# Nanobody mutations against UPF0102 protein F2792_04010

The target is UPF0102 protein F2792_04010 from an Actinomycetes bacterium.

Target sequence: MARAKRHHQVLGGRGEELAVAYLQAKQLIILDRNWRCALGEVDIVAADGSTLVMCEVKTRSSRRFGSPLEAITASKAIRMQRVGFAWCKHHQANASNVRFDVVSIIDPGVGQPHIEHHLNVV

Starting nanobody, numbered sequentially rather than by an antibody scheme: EVQLVESGGGLVQAGGSLRLSCVASGIISGDNYMAWYRQPPGNERDWVATINTRSTFYADSVKGRFTVSRDNAKNTLYLQMNSLEPEDTATYYCWDAKNRIWGQGTLVTVSS

Predicted starting complex, target first:
Amino acid sequence: MARAKRHHQVLGGRGEELAVAYLQAKQLIILDRNWRCALGEVDIVAADGSTLVMCEVKTRSSRRFGSPLEAITASKAIRMQRVGFAWCKHHQANASNVRFDVVSIIDPGVGQPHIEHHLNVV
Amino acid sequence: EVQLVESGGGLVQAGGSLRLSCVASGIISGDNYMAWYRQPPGNERDWVATINTRSTFYADSVKGRFTVSRDNAKNTLYLQMNSLEPEDTATYYCWDAKNRIWGQGTLVTVSS
């Protein structure tokens, strides 16, 4: 039980670390990680110049389990917006210039991971 | 064109305090995110703190010890560093996110 939970957490944690490094290489400032509220959670909050970026990280071990270009449903988009707005209210941040991104990672654990950054998905 | 100049670094004993300054040669936009980063010897540059008009954000390793602030009249960003530890030894850099400009850095050395 505990070993299986830690293994899943390690995979997701590696994916998040890869996404953070990727965004930092693009000169974004990482402001927060894994922020939760009653409405849900946001994986990464970052600043891109004057734009606040709410970023979802999707990590898979191979392409076999889904497309990295998976579409955002209307219900998912609404939830992302609600959580992003809640983050802004909690941190007294300006909500007038907010962007929602997805970073998709295929990380087989051995060899090179593949990272895709999809801007403005909502 | 904006230029950033950090100052206030130096040698300090563990438990001590320092205040770093980052002076901008031009007007800093209020909606812009300004940040402090640090680069420990032989390591990569790490994020420390960020500020915009209303909000401040801190790396976990510095929360409760460091305070970022700004004085718009002086076009100056500050980093108040309290309860300094040897692990805080680094060159500290100021970053302007909108203009994508780094300062030259100021060295902080914390002796045990």
């Amino acid at each position: 039980m505990a070993r299986a939970k830690r293994h899943h957490q390690v995979l997701g944690g590696r994916g998040e670390e890869l996404a953070v490094a990727y965004l930092q290489a693009k000169q974004l400032i990482i402001l927060d990680r894994n922020w939760r509220c009653a409405l849900g959670e946001v994986d990464i909050v970052a600043a891109d110049g004057s734009t606040l970026v709410m970023c979802e990280v999707k990590t898979r071990s191979s392409r076999r389990f889904g497309s990295p270009l998976e579409a955002i449903t209307a219900s998912k988009a609404i939830r992302m917006q609600r959580v992003g707005f809640a983050w802004c209210k909690h941190h007294q941040a300006n909500a007038s210039n907010v962007r929602f991104d997805v970073v998709s990672i295929i990380d087989p654990g051995v060899g090179q991971p593949h990272i895709e950054h999809h801007l403005n998905v909502v | 064109e904006v230029q950033l100049v950090e100052s206030g670094g130096g040698l300090v004993q563990a438990g001590g305090s320092l205040r770093l300054s980052c002076v901008a040669s031009g007007i800093i936009s209020g909606d812009n995110y300004m940040a402090w980063y640090r680069q420990p010897p032989g390591n990569e540059r790490d994020w420390v703190a960020t500020i915009n008009t209303r909000s401040t954000f801190y790396a976990d390793s510095v929360k409760g010890r460091f305070t970022v602030s700004r004085d718009n009249a002086k076009n100056t960003l500050y980093l108040q560093m309290n309860s300094l530890e040897p692990e805080d030894t680094a060159t500290y850099y100021c970053w302007d996110a909108k203009n994508r400009i780094w300062g030259q850095g100021t060295l902080v050395t914390v002796s045990s």

All structures and effects described here are computed predictions, not measurements.

## CDR2 and CDR3 at the target's surface

Round 1 makes F57P in the binder's CDR2, where the phenylalanine rests against the target's L31, on a strand, and W87 and H91, on a helix. Predicted affinity decreases sharply, and the variant has no reliable docked position. Proline probably cannot cover this largely nonpolar patch as an aromatic ring does, and it may also distort the backbone.

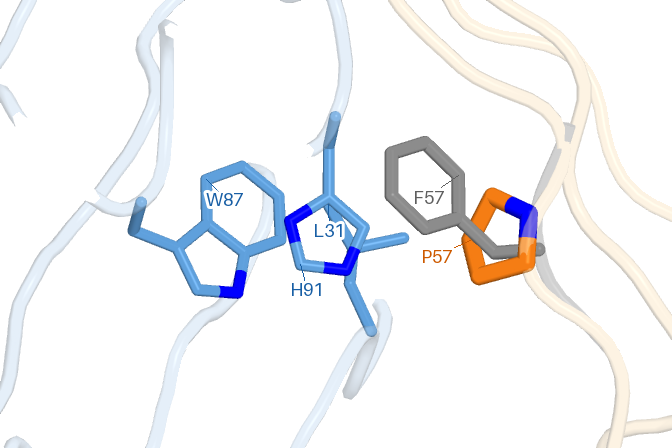
F57P laid onto the earlier pose near L31, W87 and H91, with the old side chain gray, the new one orange and target residues blue. The close-ups each come from a single predicted structure, whose polar contacts are dashed; the text counts only contacts that most of the models share.

Round 2 combines F57T, replacing the same ring, with R100Y in CDR3. The binder's R100 forms a hydrogen bond with the target's Q27 and a salt bridge with its D48. Computed binding goes far down, again without a trustworthy pose. The pair removes both a large nonpolar surface and a positive charge, and either loss could be responsible.

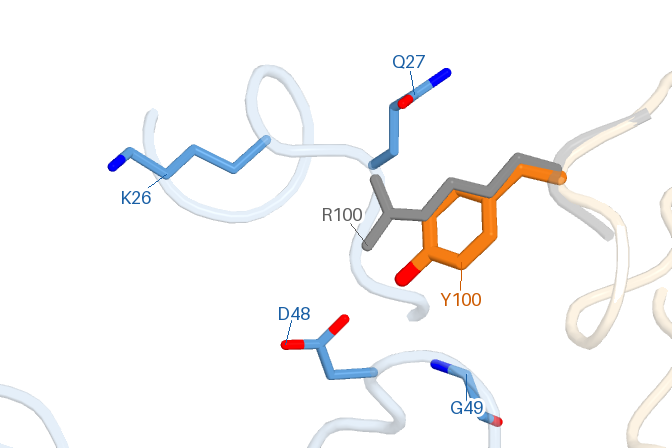
R100Y laid onto the earlier pose near the target's K26, Q27, D48 and G49.

## Around the target's I29, D48 and G49

Round 3 introduces A35V at a CDR1 position that only grazes the target's I29. The variant underperforms badly in silico, and its placement is uncertain. So faint a contact explains little, though a branched valine may not fit where alanine does.

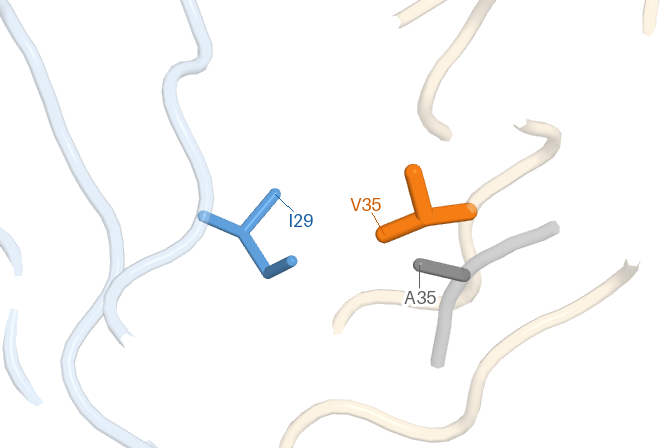
A35V beside the target's I29.

In round 4, N32S shortens a CDR1 side chain that brushes the target's loop residues G49 and S50. Predicted affinity decreases, and no dependable pose emerges. The contacts do not account for this, although asparagine might help shape the binder's own loop.

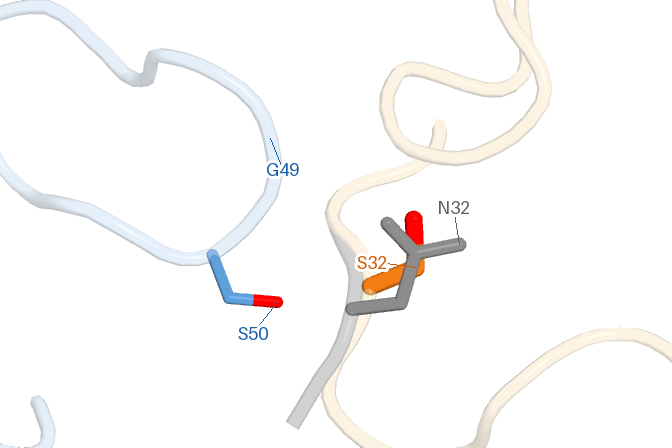
N32S near the target's G49 and S50.

Round 5 tests R100H alone, replacing the arginine that reaches the target's Q27 and D48. Computed binding goes down steeply, leaving the docking unresolved. Histidine is shorter and mostly uncharged at neutral pH, so it is probably a poor partner for the aspartate.

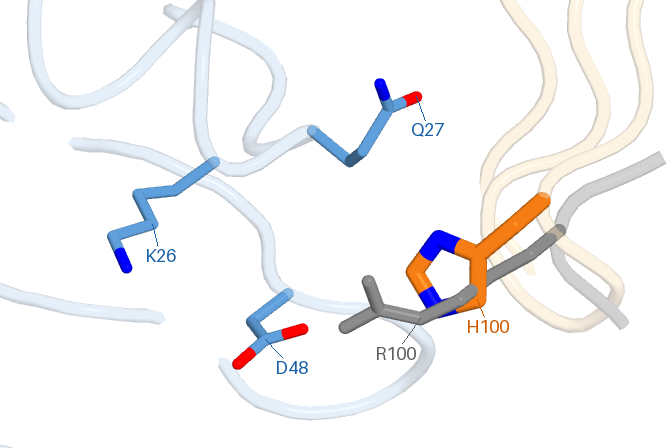
R100H near the target's K26, Q27 and D48.

Round 6 brings T50F to CDR2, where threonine lies against the target's I29 and L31. The result is a large decrease in predicted affinity, with no convincing pose. Phenylalanine suits such greasy neighbors chemically, so the likely problem is size: a space already filled by threonine may have no room for a ring.

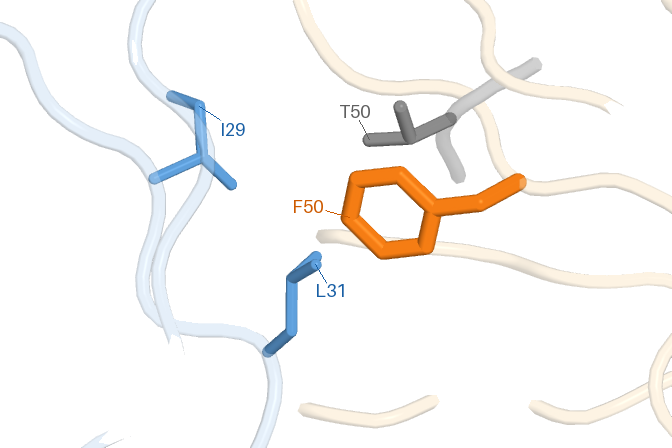
T50F beside the target's I29 and L31.

Round 7 pairs K98L with R100K in CDR3. The binder's K98 skims the target's G49 and S50, while R100 engages Q27 and D48. This variant outperforms the starting sequence in silico and becomes the working design.

The new L98 settles against G49, and K100 keeps the salt bridge to D48 without the hydrogen bond to Q27. The binder's Y33 also gains a backbone-to-backbone hydrogen bond with G49. Leucine may seat this loop more snugly while lysine preserves the charge, but neither mutation can be credited alone.

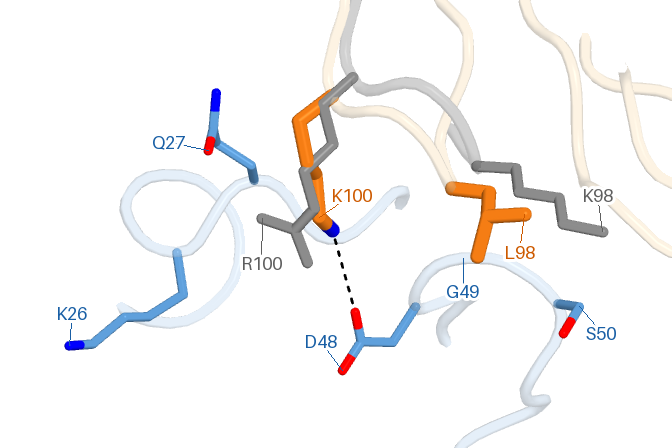
K98L and R100K near the target's K26, Q27, D48, G49 and S50.

## CDR1 and CDR2 along the target's loops

Round 8 makes Y33F, removing the hydroxyl from a CDR1 ring that lies on the target's A47 and S50. Computed binding goes up substantially, and the mutation joins K98L and R100K in the working design.

F33 keeps those contacts and the backbone bond to G49, and adds the target's A95. Elsewhere, the binder's framework residue W47 picks up L31, its F57 trades H91 for A93, and its S55 exchanges a hydrogen bond to the backbone of Q92 for one to the backbone of N94. Burying a hydroxyl without a partner is costly, so removing it plausibly lets the ring, and the surrounding interface, settle better.

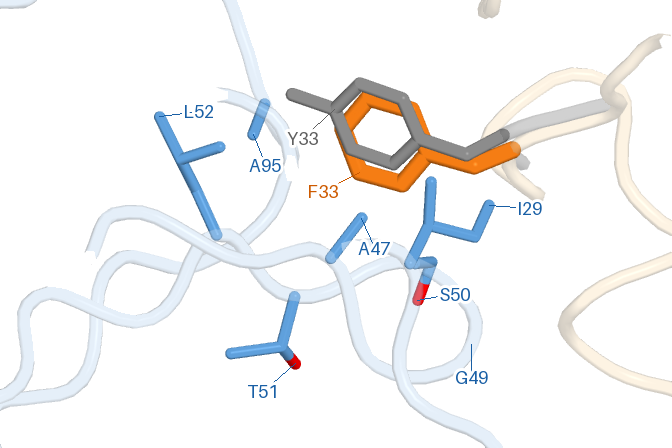
Y33F among the target's I29, A47, G49, S50, T51, L52 and A95.

Round 9 tries S55R, replacing the CDR2 serine that bonds to the backbone of the target's N94. Predicted affinity decreases greatly relative to the working design, and the complex has no reliable arrangement. A short serine can reach a backbone at close quarters, where arginine is probably too bulky.

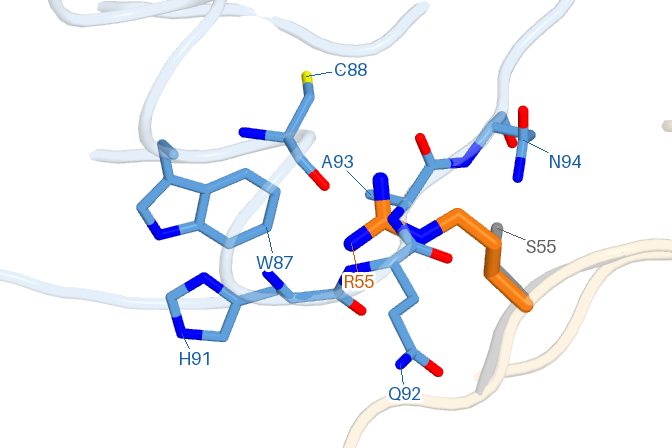
S55R laid onto the earlier pose near the target's W87, H91, Q92, A93 and N94.

In round 10, F33R accompanies A97G. The binder's F33 contacts the target's A47, S50 and A95 and bonds to the G49 backbone, while its A97 rests on G49. The pair underperforms heavily in silico and yields no credible pose. Arginine would put a charge in a mostly nonpolar site, and glycine would remove packing and loosen CDR3, but their effects cannot be separated.

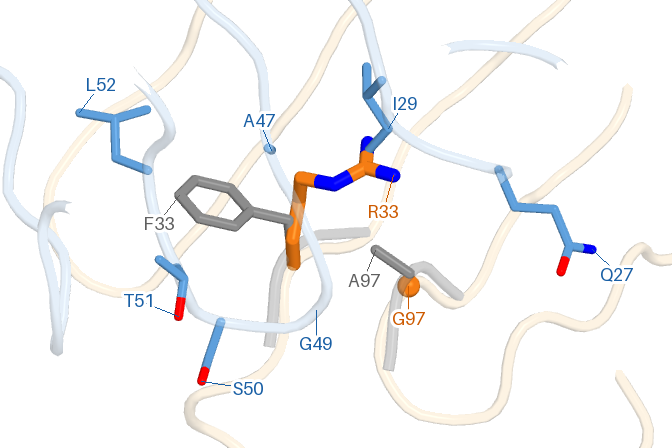
F33R and A97G laid onto the earlier pose near the target's Q27, I29, A47, G49, S50 and L52.

Round 11 returns to the binder's F57, now against the target's L31, W87 and A93, with F57L. Down goes computed binding, by a wide margin. Leucine retains only the contact with W87. Together with the proline result, this suggests that being nonpolar is not enough: the site seems to need a broad ring that spans strand, helix and loop.

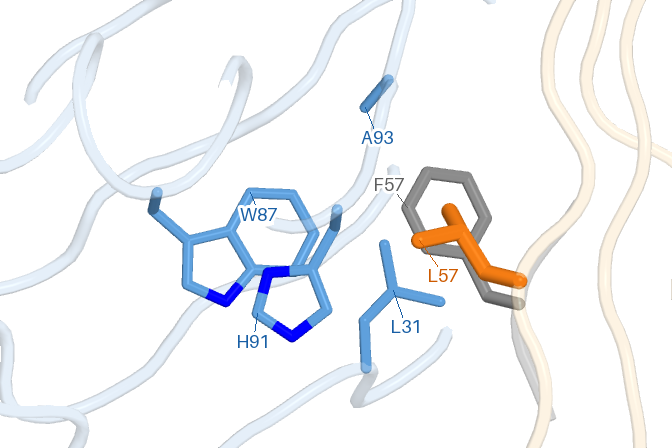
F57L near the target's L31, W87, H91 and A93.

Round 12 makes T53R and R54G in CDR2. The binder's T53 has no consistent contact with the target, while R54 leans on the target's N94. Predicted affinity is essentially unchanged, and the working design stays as it is.

R53 takes over the contact with N94, and G54 makes no lasting contact. The binder's S55 shifts its hydrogen bond from the N94 backbone to that of Q92, and F33 reaches the target's L52. Moving the arginine by one position may simply replace one contact with an equivalent.

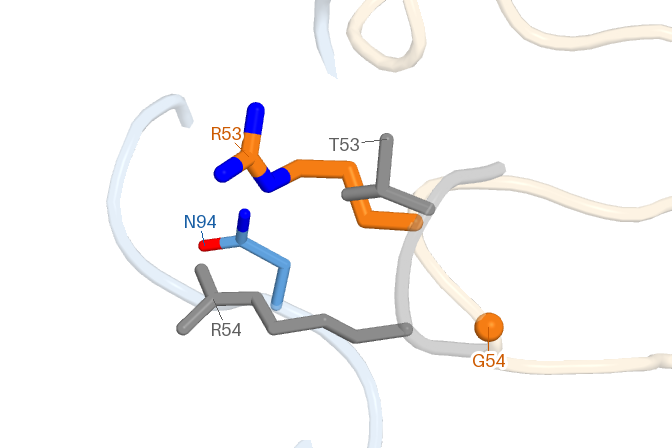
T53R and R54G near the target's N94, with the old binder laid onto the new pose.

Round 13 combines F33K with S55N, changing the ring on the target's A47, S50 and A95 and the serine bonded to its N94 backbone. Computed binding goes down markedly, and no pose can be trusted. Lysine brings charge to the ring's site, and asparagine, though able to form hydrogen bonds, is larger than serine. Either could be the cause.

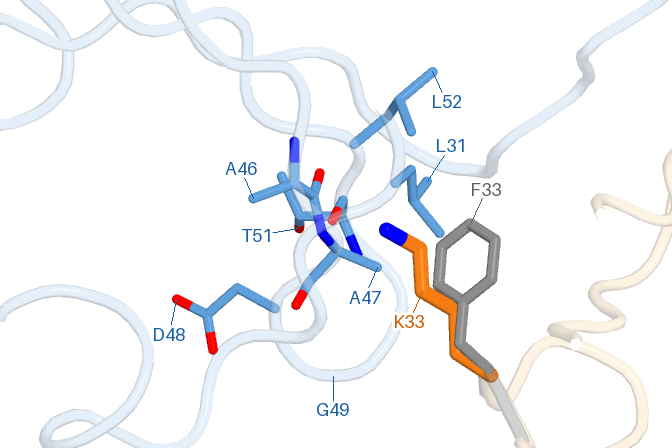
F33K laid onto the earlier pose near the target's L31, A47, D48, G49, T51 and L52.

Round 14 applies R54T and S55L to a pair of binder residues that meet the target's N94, the first by packing and the second by a hydrogen bond. The variant underperforms the working design by a long way in silico.

T54 only brushes the target's H91 to N94 stretch, while L55 lies on H91 and A93. The binder's F57 slides from A93 to H91, and its W47 loses the target's L31 as F33 gains it. Leucine's side chain cannot form a hydrogen bond, and its bulk may displace the loop, though R54T could also contribute. New contacts do not necessarily make up for those they replace.

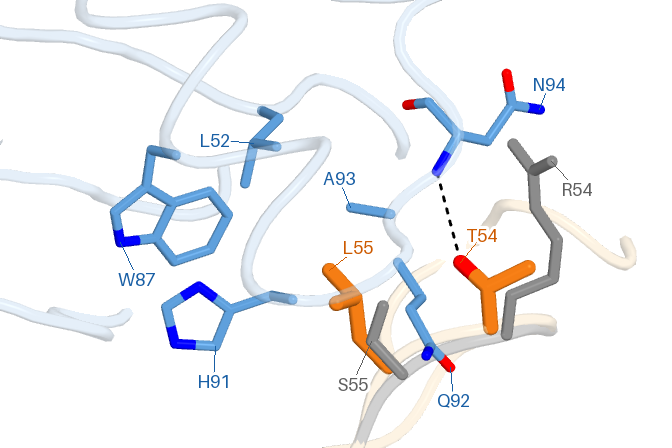
S55L and R54T near the target's W87, H91, Q92, A93 and N94, with the old binder laid onto the new pose.

Round 15 pairs F33T with R54H, replacing the ring on the target's A47, S50 and A95 and the arginine on its N94. Predicted affinity decreases drastically, and the binder's placement is unclear. Threonine would probably leave much of the ring's space empty, but the histidine's share in the loss is unknown.

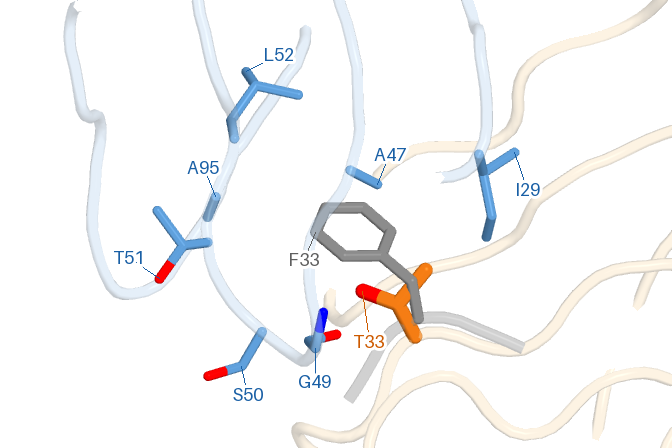
F33T laid onto the earlier pose near the target's I29, A47, G49, S50, L52 and A95.

Round 16 makes F33W, enlarging the ring that contacts the target's A47, S50 and A95. Computed binding goes down. W33 keeps A47, S50 and the backbone bond to G49, loses A95, and adds packing on L52 and a hydrogen bond to the T51 backbone. Tryptophan can apparently be accommodated, but its larger ring may fit less well than phenylalanine's, despite the added bond.

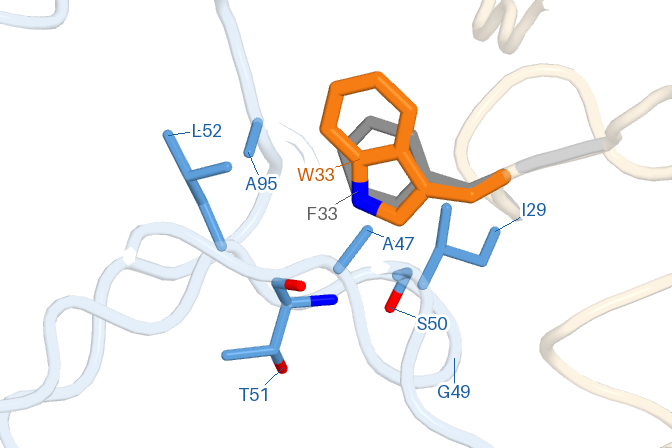
F33W among the target's I29, A47, G49, S50, T51, L52 and A95.

## The complete interface

The best design is the one from round 8, carrying Y33F, K98L and R100K. It far outperforms the starting nanobody in silico, and its interface is predicted with confidence.

Final sequence: EVQLVESGGGLVQAGGSLRLSCVASGIISGDNFMAWYRQPPGNERDWVATINTRSTFYADSVKGRFTVSRDNAKNTLYLQMNSLEPEDTATYYCWDALNKIWGQGTLVTVSS

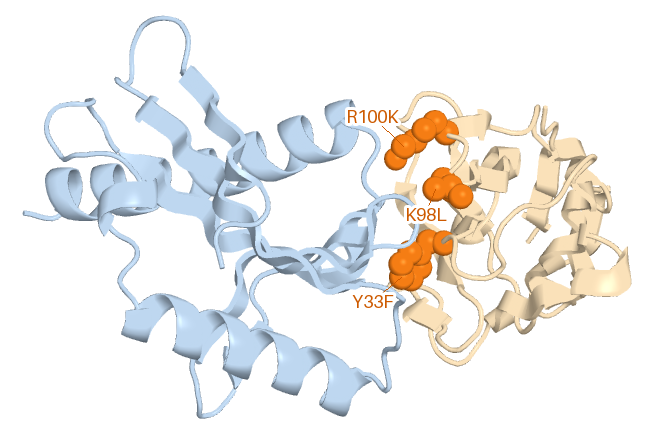
The whole final complex, with the target pale blue, the binder pale orange and the side chains that differ from the start as orange spheres.

The predictions favor a binder with phenylalanine at both 33 and 57. F33 fits against the target's A47, S50 and A95 better than tyrosine or tryptophan does, while F57 spans the target's L31, W87 and A93. The binder's W47, T50 and W95 together cover the target's I29 and L31, and its A97 and L98 rest on G49, although L98 is only tested alongside K100.

Around this packing, the predictions favor a long, positively charged side chain at binder position 100 for the target's D48, and a small hydrogen-bonding one at 55 for the backbone near the target's N94. The binder's D31 and N52 add hydrogen bonds to the target's S96 and N94 backbone, respectively, but their importance is untested. An arginine at either 53 or 54 appears able to supply the packing on N94.

The predictions argue against extra bulk at binder positions 35, 50 and 55, against shortening N32, and against giving up the ring at 57 or the charge at 100. Charged or small side chains at 33 also look unfavorable, though that evidence comes only from paired mutations.